# Mutating a minibinder against an Arenimonas Band 7 protein

The site on this Band 7 domain-containing protein from Arenimonas posed a problem of mixed chemistry. Its strands carry several arginines alongside aromatic and aliphatic side chains, so a binder has to cover a surface that is partly greasy and partly charged, and charges are costly to take out of water.

Target sequence: MNISALLPDASSPLSTLSWLTGLRRVADNTAVSVRRLGRFHRALGPGWHWTLPAVEQVGAPVALTGHRLHIGAADARAELYYQILDPAQVGPDLDVVDDFVAAEAAAALANLPAHRRTDELLKEAVNLRLAGHGVRAIRCRLTA

Starting minibinder, 64 residues: DPDEERAFYRFVVERVAEFRAQGYSVEEIKDKARSAVFDLFEAQGNPEDTSYAQQRLVDALVEA

Computed backbone of the complex, before any changes:
């Protein structure tokens, strides 16, 4: 088979090489999960990595810049800003990290009594639940 | 842009030094520094633009 027939057009020469060699570049401010046999194996941060193209499946890019979420519990709503500090610690949830963080933040909000709902106490409660998961809430703002 | 990178570096170093002088723990200083960086970028229009490298620099400066 002619190697030039396997290459995409000139607009993506490095991604073509990664298909053939297992050499892979992860773009700045992104991370990807790597799975083997459907199971989470590792996370790749920005930079160059070797993968095993026959056995490793690389997930979609996840932004490492700030994430903004709108969360709600029964009688309250909040805006949450968070960042991924260590994609490896996020682990299997990396591909659904917004859903993971939103669920933990909603639970934290639901467990705060109404007289103790402040931006700082919500942030503390969210971060207690997120501890050890490679993400951190940086700002919470109660909106309703 | 090297001037913006240097200004960001100086901002973080100064904030970390202030928090250390107040006697906060390493983890508290990290949280306060991340919040200060959030305020910096929010004043400039978009806190979501904080890069992963900038975040890693904050943590590294606190641990030094």
């Amino acid at each position: 088979m002619n190697i030039s027939a396997l290459l995409p057009d000139a607009s993506s020469p490095l991604s073509t090489l990664s298909w053939l060699t297992g050499l892979r570049r992860v773009a700045d401010n992104t991370a990807v999960s790597v799975r083997r046999l459907g199971r989470f194996h590792r996370a790749l941060g920005p930079g160059w990595h070797w993968t095993l193209p026959a056995v490793e499946q690389v997930g979609a890019p996840v932004a490492l810049t700030g994430h903004r979420l709108h969360i709600g519990a029964a009688d309250a709503r909040a805006e949450l800003y968070y960042q991924i500090l260590d994609p490896a610690q996020v682990g299997p949830d990396l591909d659904v990290v917004d859903d993971f963080v939103a669920a933990e933040a909603a639970a934290a909000l639901a467990n705060l009594p109404a007289h103790r709902r402040t931006d700082e106490l919500l942030k503390e409660a969210v971060n207690l639940r997120l501890a050890g998961h490679g993400v951190r809430a940086i700002r919470c703002r109660l909106t309703a | 842009d090297p001037d913006e990178e240097r200004a960001f570096y100086r901002f973080v170093v100064e904030r970390v030094a202030e928090f250390r002088a107040q006697g906060y723990s390493v983890e508290e200083i990290k949280d306060k520094a991340r919040s200060a960086v959030f305020d910096l970028f929010e004043a400039q229009g978009n806190p979501e633009d904080t890069s992963y490298a900038q975040q890693r620099l904050v943590d590294a400066l606190v641990e030094a």

All structures and binding effects described here were computed, and none was measured. Each mutant was made from, and compared with, the best design so far, called the template.

## 1. E4L

E4L, in the binder's first helix, was predicted to leave binding about the same. Neither glutamate nor leucine kept up any contact with the target, and the mutation was not retained.

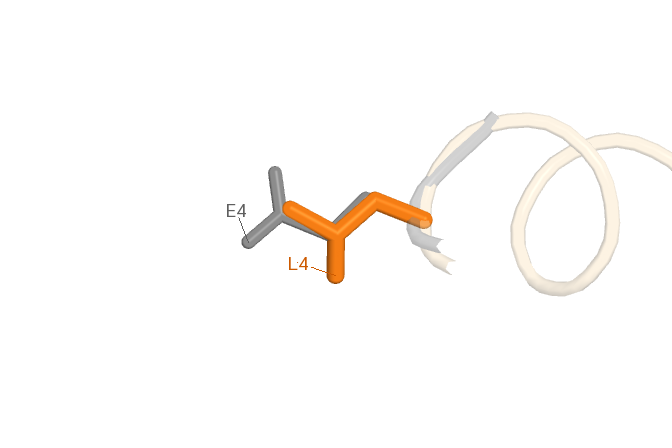
E4L, with the old side chain gray and the new one orange; target residues, blue in close-ups, are too distant to be drawn here. Each close-up shows one of several predicted models, with close polar atoms joined by dashes; only those that persist from model to model count as bonds in the text.

## 2. D31S

The D31S mutant, altered in the second helix, was expected to be a far weaker binder and was dropped. Asp31 had formed a salt bridge with the target's Arg136, and with serine the binder could not be placed reliably. A small neutral hydroxyl probably could not substitute for that charge pairing.

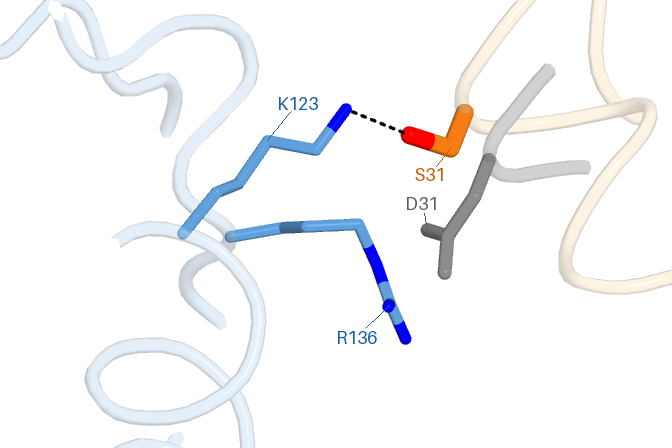
D31S with target residues Lys123 and Arg136.

## 3. D49E

D49E, in the loop between the binder's second and third helices, came out level with the template and was set aside. Neither acid engaged the target steadily. The binder's Pro47 stopped resting on target Tyr81, and its Gln55 lost a hydrogen bond to target Gln83, at no evident cost.

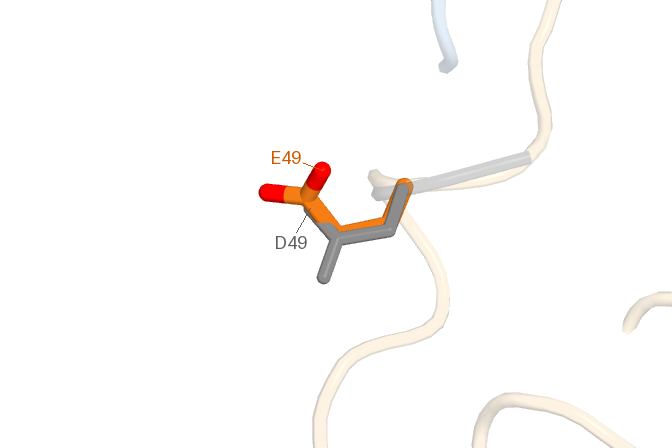
D49E, with no target residue near enough to draw.

## 4. R34Y

R34Y, in the second helix, was predicted to strengthen binding. Arg34 had lain against the target's Ile138, but close to the like charge of its Arg136. Tyr34 lay against both, and against target Leu85. The gain plausibly came from replacing a repelled charge with a ring suited to this patch.

Elsewhere, the binder's Asp31 gained a salt bridge to target Lys123 while nearing the like-charged Glu120, and its Pro47 lost a backbone hydrogen bond to target Tyr81. This mutant became the template.

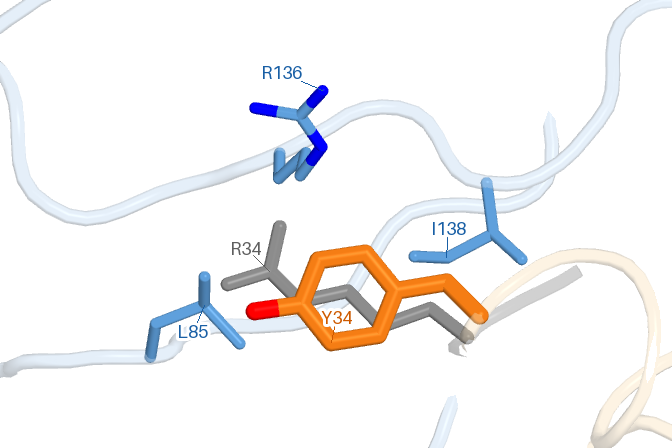
R34Y with target residues Leu85, Arg136 and Ile138.

## 5. E27W

E27W, earlier in the second helix, was expected to reduce affinity and was not kept. Glu27 had only grazed the target's Arg136, whereas tryptophan rested on it. The added contact does not explain the decline, though losing a negative charge near an arginine may have contributed.

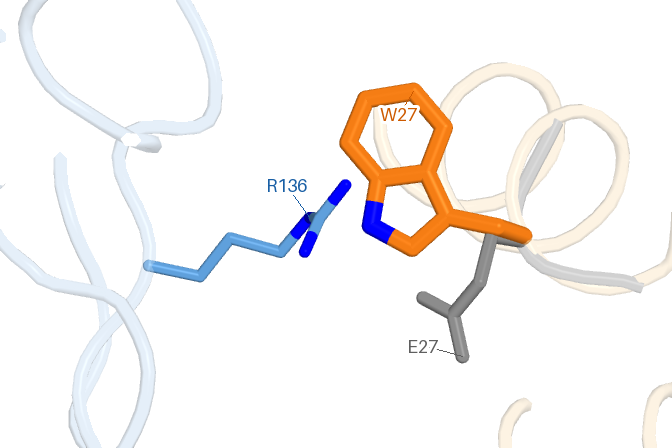
E27W with target residue Arg136.

## 6. R56E

The charge reversal R56E, in the third helix, came out behind in the prediction. Arg56 had leaned on the target's Leu85 and hydrogen-bonded to its backbone, while glutamate made no lasting contact. A shorter side chain that cannot donate a hydrogen bond was presumably a poor substitute, and Arg56 stayed.

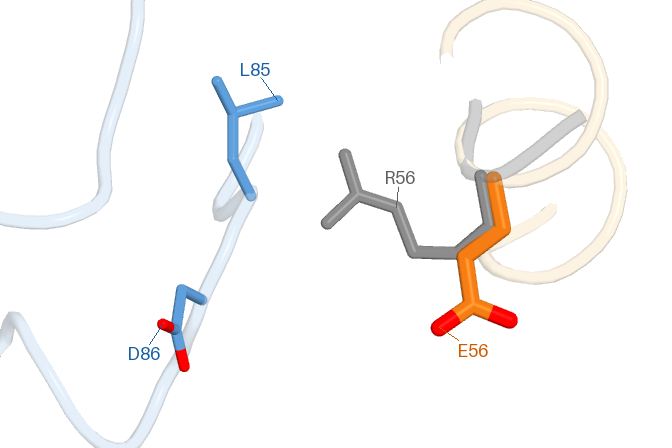
R56E with target residues Leu85 and Asp86.

## 7. T50V

The loop mutation T50V was favored by the calculation and joined R34Y in the template. Valine preserved the backbone hydrogen bond to the target's Gln83 and also nestled against that residue. The binder's Glu48 gained a hydrogen bond to the backbone of target Arg68. Exchanging a hydroxyl for a methyl, with little change in shape, may have seated the loop more snugly.

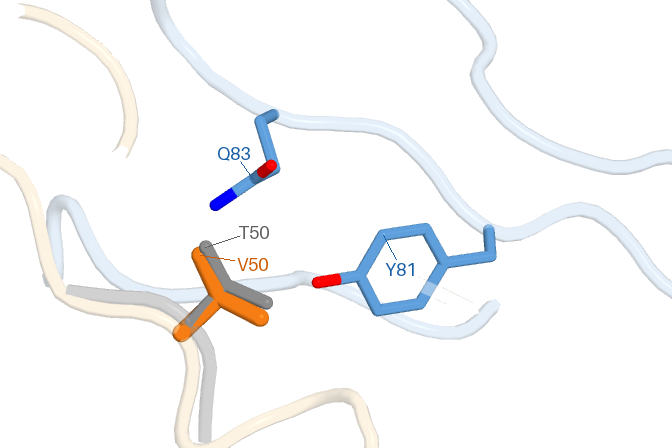
T50V with target residues Tyr81 and Gln83.

## 8. Q55W

Q55W, in the third helix, left predicted affinity essentially unchanged and was not adopted. Like glutamine, tryptophan hydrogen-bonded to the target's Gln83 and touched Gln83 and Leu85, and it also reached Ile138. The binder's Tyr52 gained contact with target Leu85 too.

However, binder Phe38 parted from target Arg141, and the hydrogen bonds from binder Glu48 and Val50 to target Arg68 and Gln83, respectively, disappeared. Gains and losses may have cancelled.

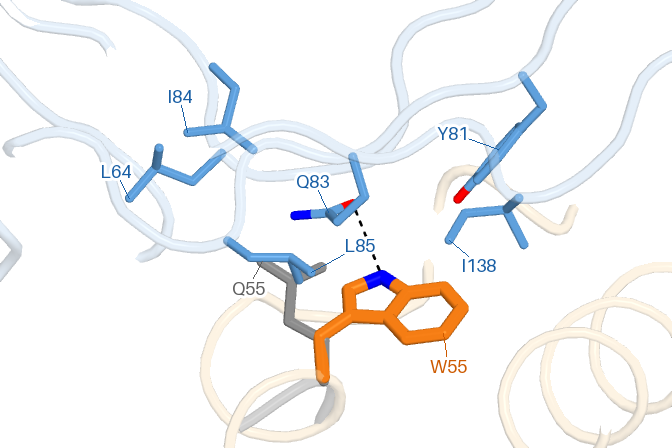
Q55W with target residues Leu64, Tyr81, Gln83, Ile84, Leu85 and Ile138.

## 9. Q55N

Q55N was neither favored nor disfavored by the calculation, so Gln55 remained. The shorter amide still hydrogen-bonded to the target's Gln83 and touched Leu85, but no longer lay against Gln83. The binder's Glu27 gained a salt bridge to target Arg136, and its Glu48 lost the hydrogen bond to target Arg68's backbone. Size seemed to matter little at position 55.

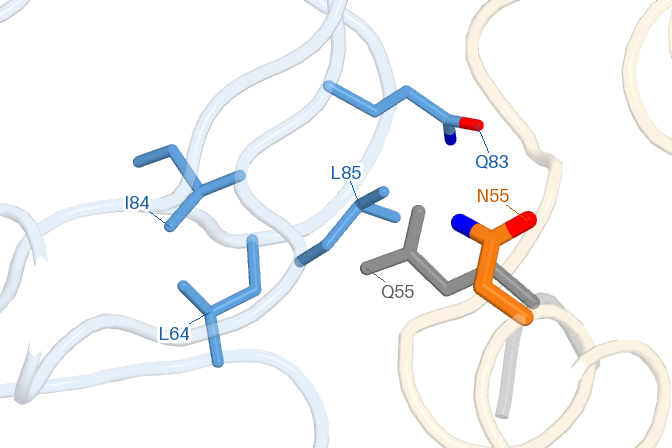
Q55N with target residues Leu64, Gln83, Ile84 and Leu85.

## 10. E48L

E48L, in the loop, was expected to enhance affinity and was carried forward with R34Y and T50V. Glu48 had formed a salt bridge with the target's Arg68 and a hydrogen bond to its backbone. Leucine gave these up, but kept the backbone-to-backbone hydrogen bond with target Gly66, still touched Gly66 and Arg68, and added His67 and Tyr81.

Binder Phe38 and Val50 lost their packing against target Arg141 and Gln83, respectively. One reading is that the glutamate's polar bonds had not repaid the cost of drawing its charge out of water.

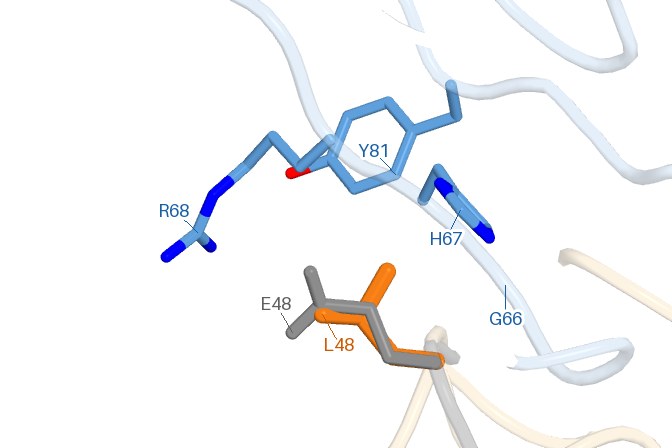
E48L with target residues Gly66, His67, Arg68 and Tyr81.

## 11. N46K

N46K, also in the loop, was predicted to weaken binding greatly and was discarded. Asn46 had no stable contact with the target, yet the mutant had no dependable binding position. The contacts do not explain this; an altered loop shape or added positive charge near an arginine-rich surface are possibilities.

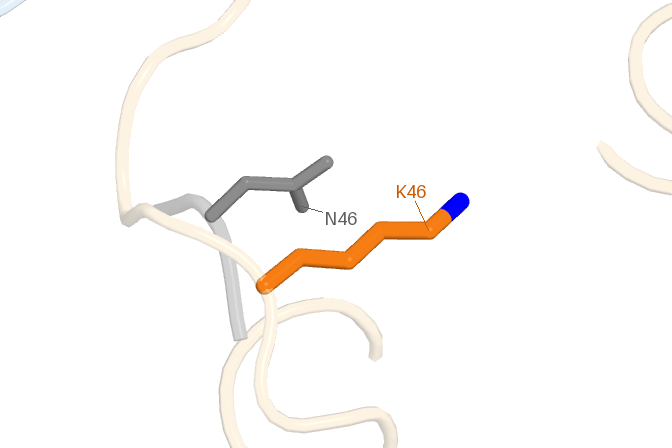
N46K, with no target residue close enough to show.

## 12. S35E

The S35E mutant, changed in the second helix, was expected to bind about as well as the template, which stayed in place. Ser35 had hydrogen-bonded to the target's Arg139 through both backbone and side chain. Glutamate instead lay along Arg139 and formed salt bridges with it and target Lys123, but approached target Glu120. That repulsion and the lost hydrogen bonds may have offset the new pairings.

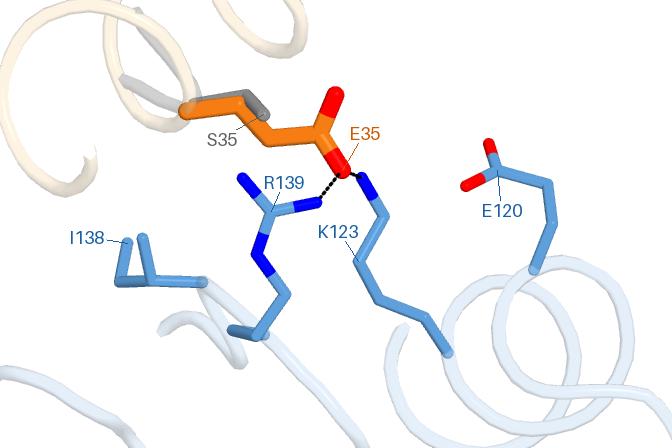
S35E with target residues Glu120, Lys123, Ile138 and Arg139.

## 13. Y9R

Y9R, in the first helix, made no appreciable difference to the prediction and was left out. Neither residue held a contact with the target, consistent with this helix lying outside the interface.

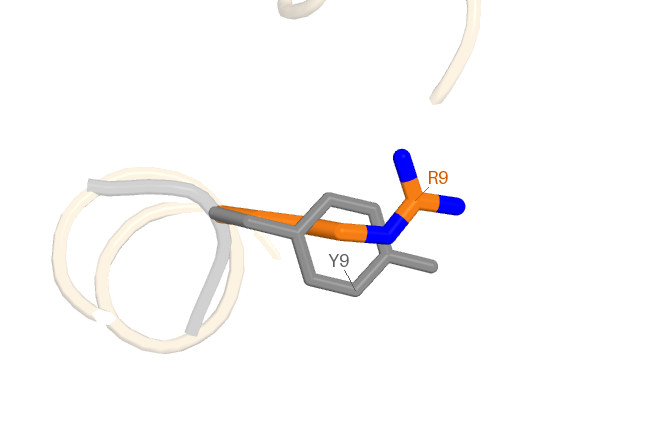
Y9R, with no target residue within drawing distance.

## 14. E42R

E42R, late in the second helix, was strongly disfavored by the calculation and was rejected. Glu42 had formed a salt bridge with the target's Arg141, and the mutant's placement was uncertain. The reversal probably turned an attraction into a repulsion.

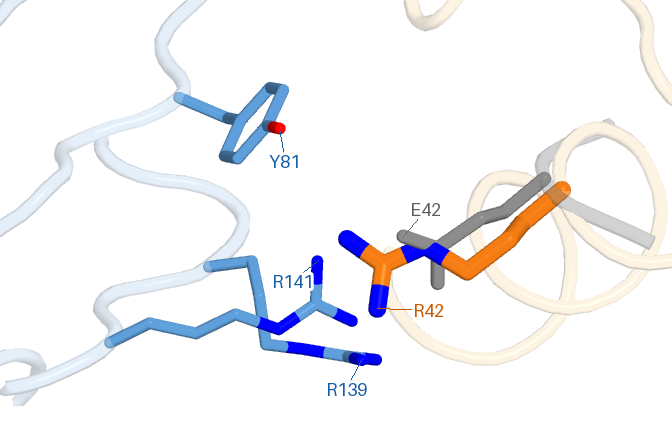
E42R, laid onto the template's pose, with target residues Tyr81, Arg139 and Arg141.

## 15. L48T

The loop mutant L48T came out even in the prediction, and Leu48 was retained. Threonine kept the backbone hydrogen bond with the target's Gly66 and still touched Gly66 and Tyr81, but not His67 or Arg68. The binder's Val50 settled against target Gln83 again. Since a small polar residue served about as well, the earlier gain here probably owed more to removing glutamate than to leucine's greasy bulk.

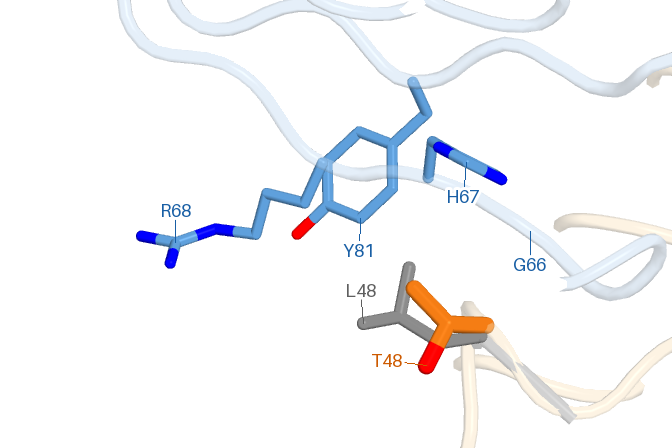
L48T with target residues Gly66, His67, Arg68 and Tyr81.

## 16. F38D

F38D, in the second helix, was expected to reduce affinity sharply and was not kept. Phe38 had spanned the target's Tyr81, Ile138 and Arg139. Aspartate still touched Ile138 and formed a salt bridge with Arg139, but lost Tyr81.

The binder's Ser35 and Asp39 lost their bonds to target Arg139, although Ser35 gained a hydrogen bond to target Lys123 and binder Glu42 a salt bridge to Arg139. The rearranged polar contacts apparently could not make up for the ring and the network around it.

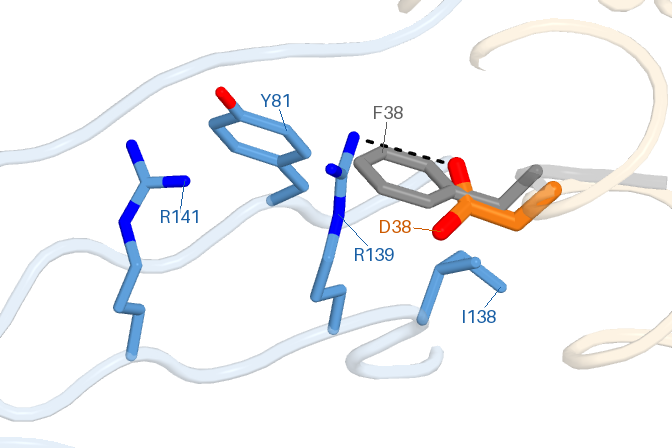
F38D with target residues Tyr81, Ile138, Arg139 and Arg141.

## 17. E42Q

E42Q, in the second helix, came out far behind in the prediction, so Glu42 stayed. Glutamine resembles glutamate in size but cannot form its salt bridge with target Arg141, and the mutant gave no trustworthy bound arrangement. Together with E42R, this suggested that the negative charge itself mattered.

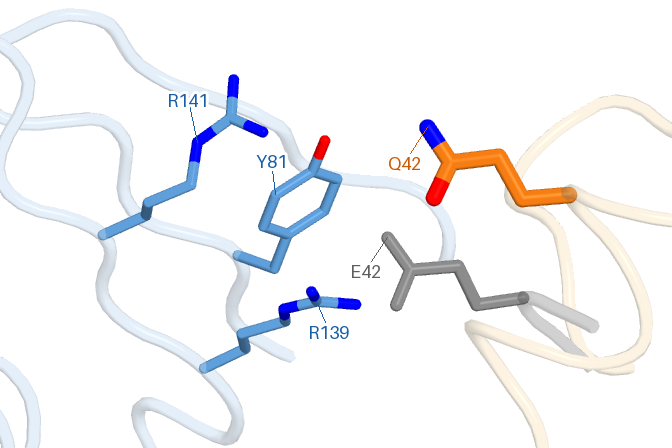
E42Q with target residues Tyr81, Arg139 and Arg141.

## The resulting design

The best design overall was R34Y+E48L+T50V. It was expected to be a far stronger binder than the starting design, and its interface was modelled with confidence.

Final sequence: DPDEERAFYRFVVERVAEFRAQGYSVEEIKDKAYSAVFDLFEAQGNPLDVSYAQQRLVDALVEA

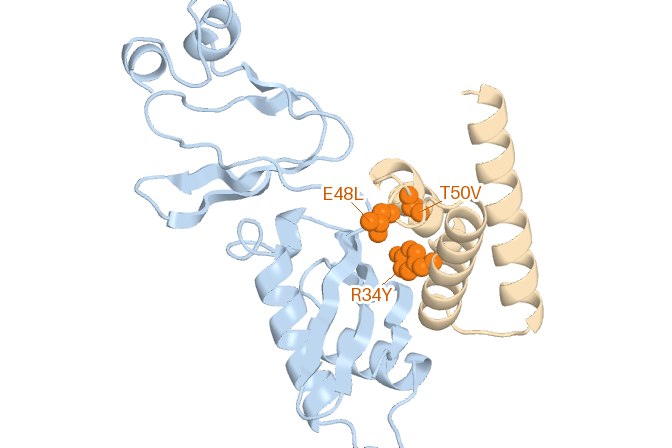
The whole final complex, with the target pale blue, the binder pale orange and side chains that differ from the start as orange spheres.

## What the predictions favor against this target

The predictions favored a second helix that meets the target's positive charges with acids: Asp31 for Lys123 and Arg136, and Glu42 for Arg141. Between those acids they favored aromatic rings, with binder Tyr34 over target Leu85, Arg136 and Ile138, and binder Phe38 over target Tyr81, Ile138 and Arg139.

In the binder's loop, they favored uncharged leucine or threonine at position 48 and valine at 50, beside target Gly66 and Gln83. In the third helix, arginine at 56 was preferred to glutamate against target Leu85. Binder position 55 tolerated glutamine, asparagine or tryptophan, and position 35 serine or glutamate. The binder's Asp39, paired with target Arg139, and its Tyr52, lying among target Pro46, Leu64, Leu85 and Pro87, also belonged to the interface but were never varied.

The calculations argued against serine at binder position 31, removing the acid at 42, replacing the ring at 38 with an acid, and introducing lysine at 46 or tryptophan at 27. An extra salt bridge or a bulkier side chain was not in itself enough to improve predicted affinity.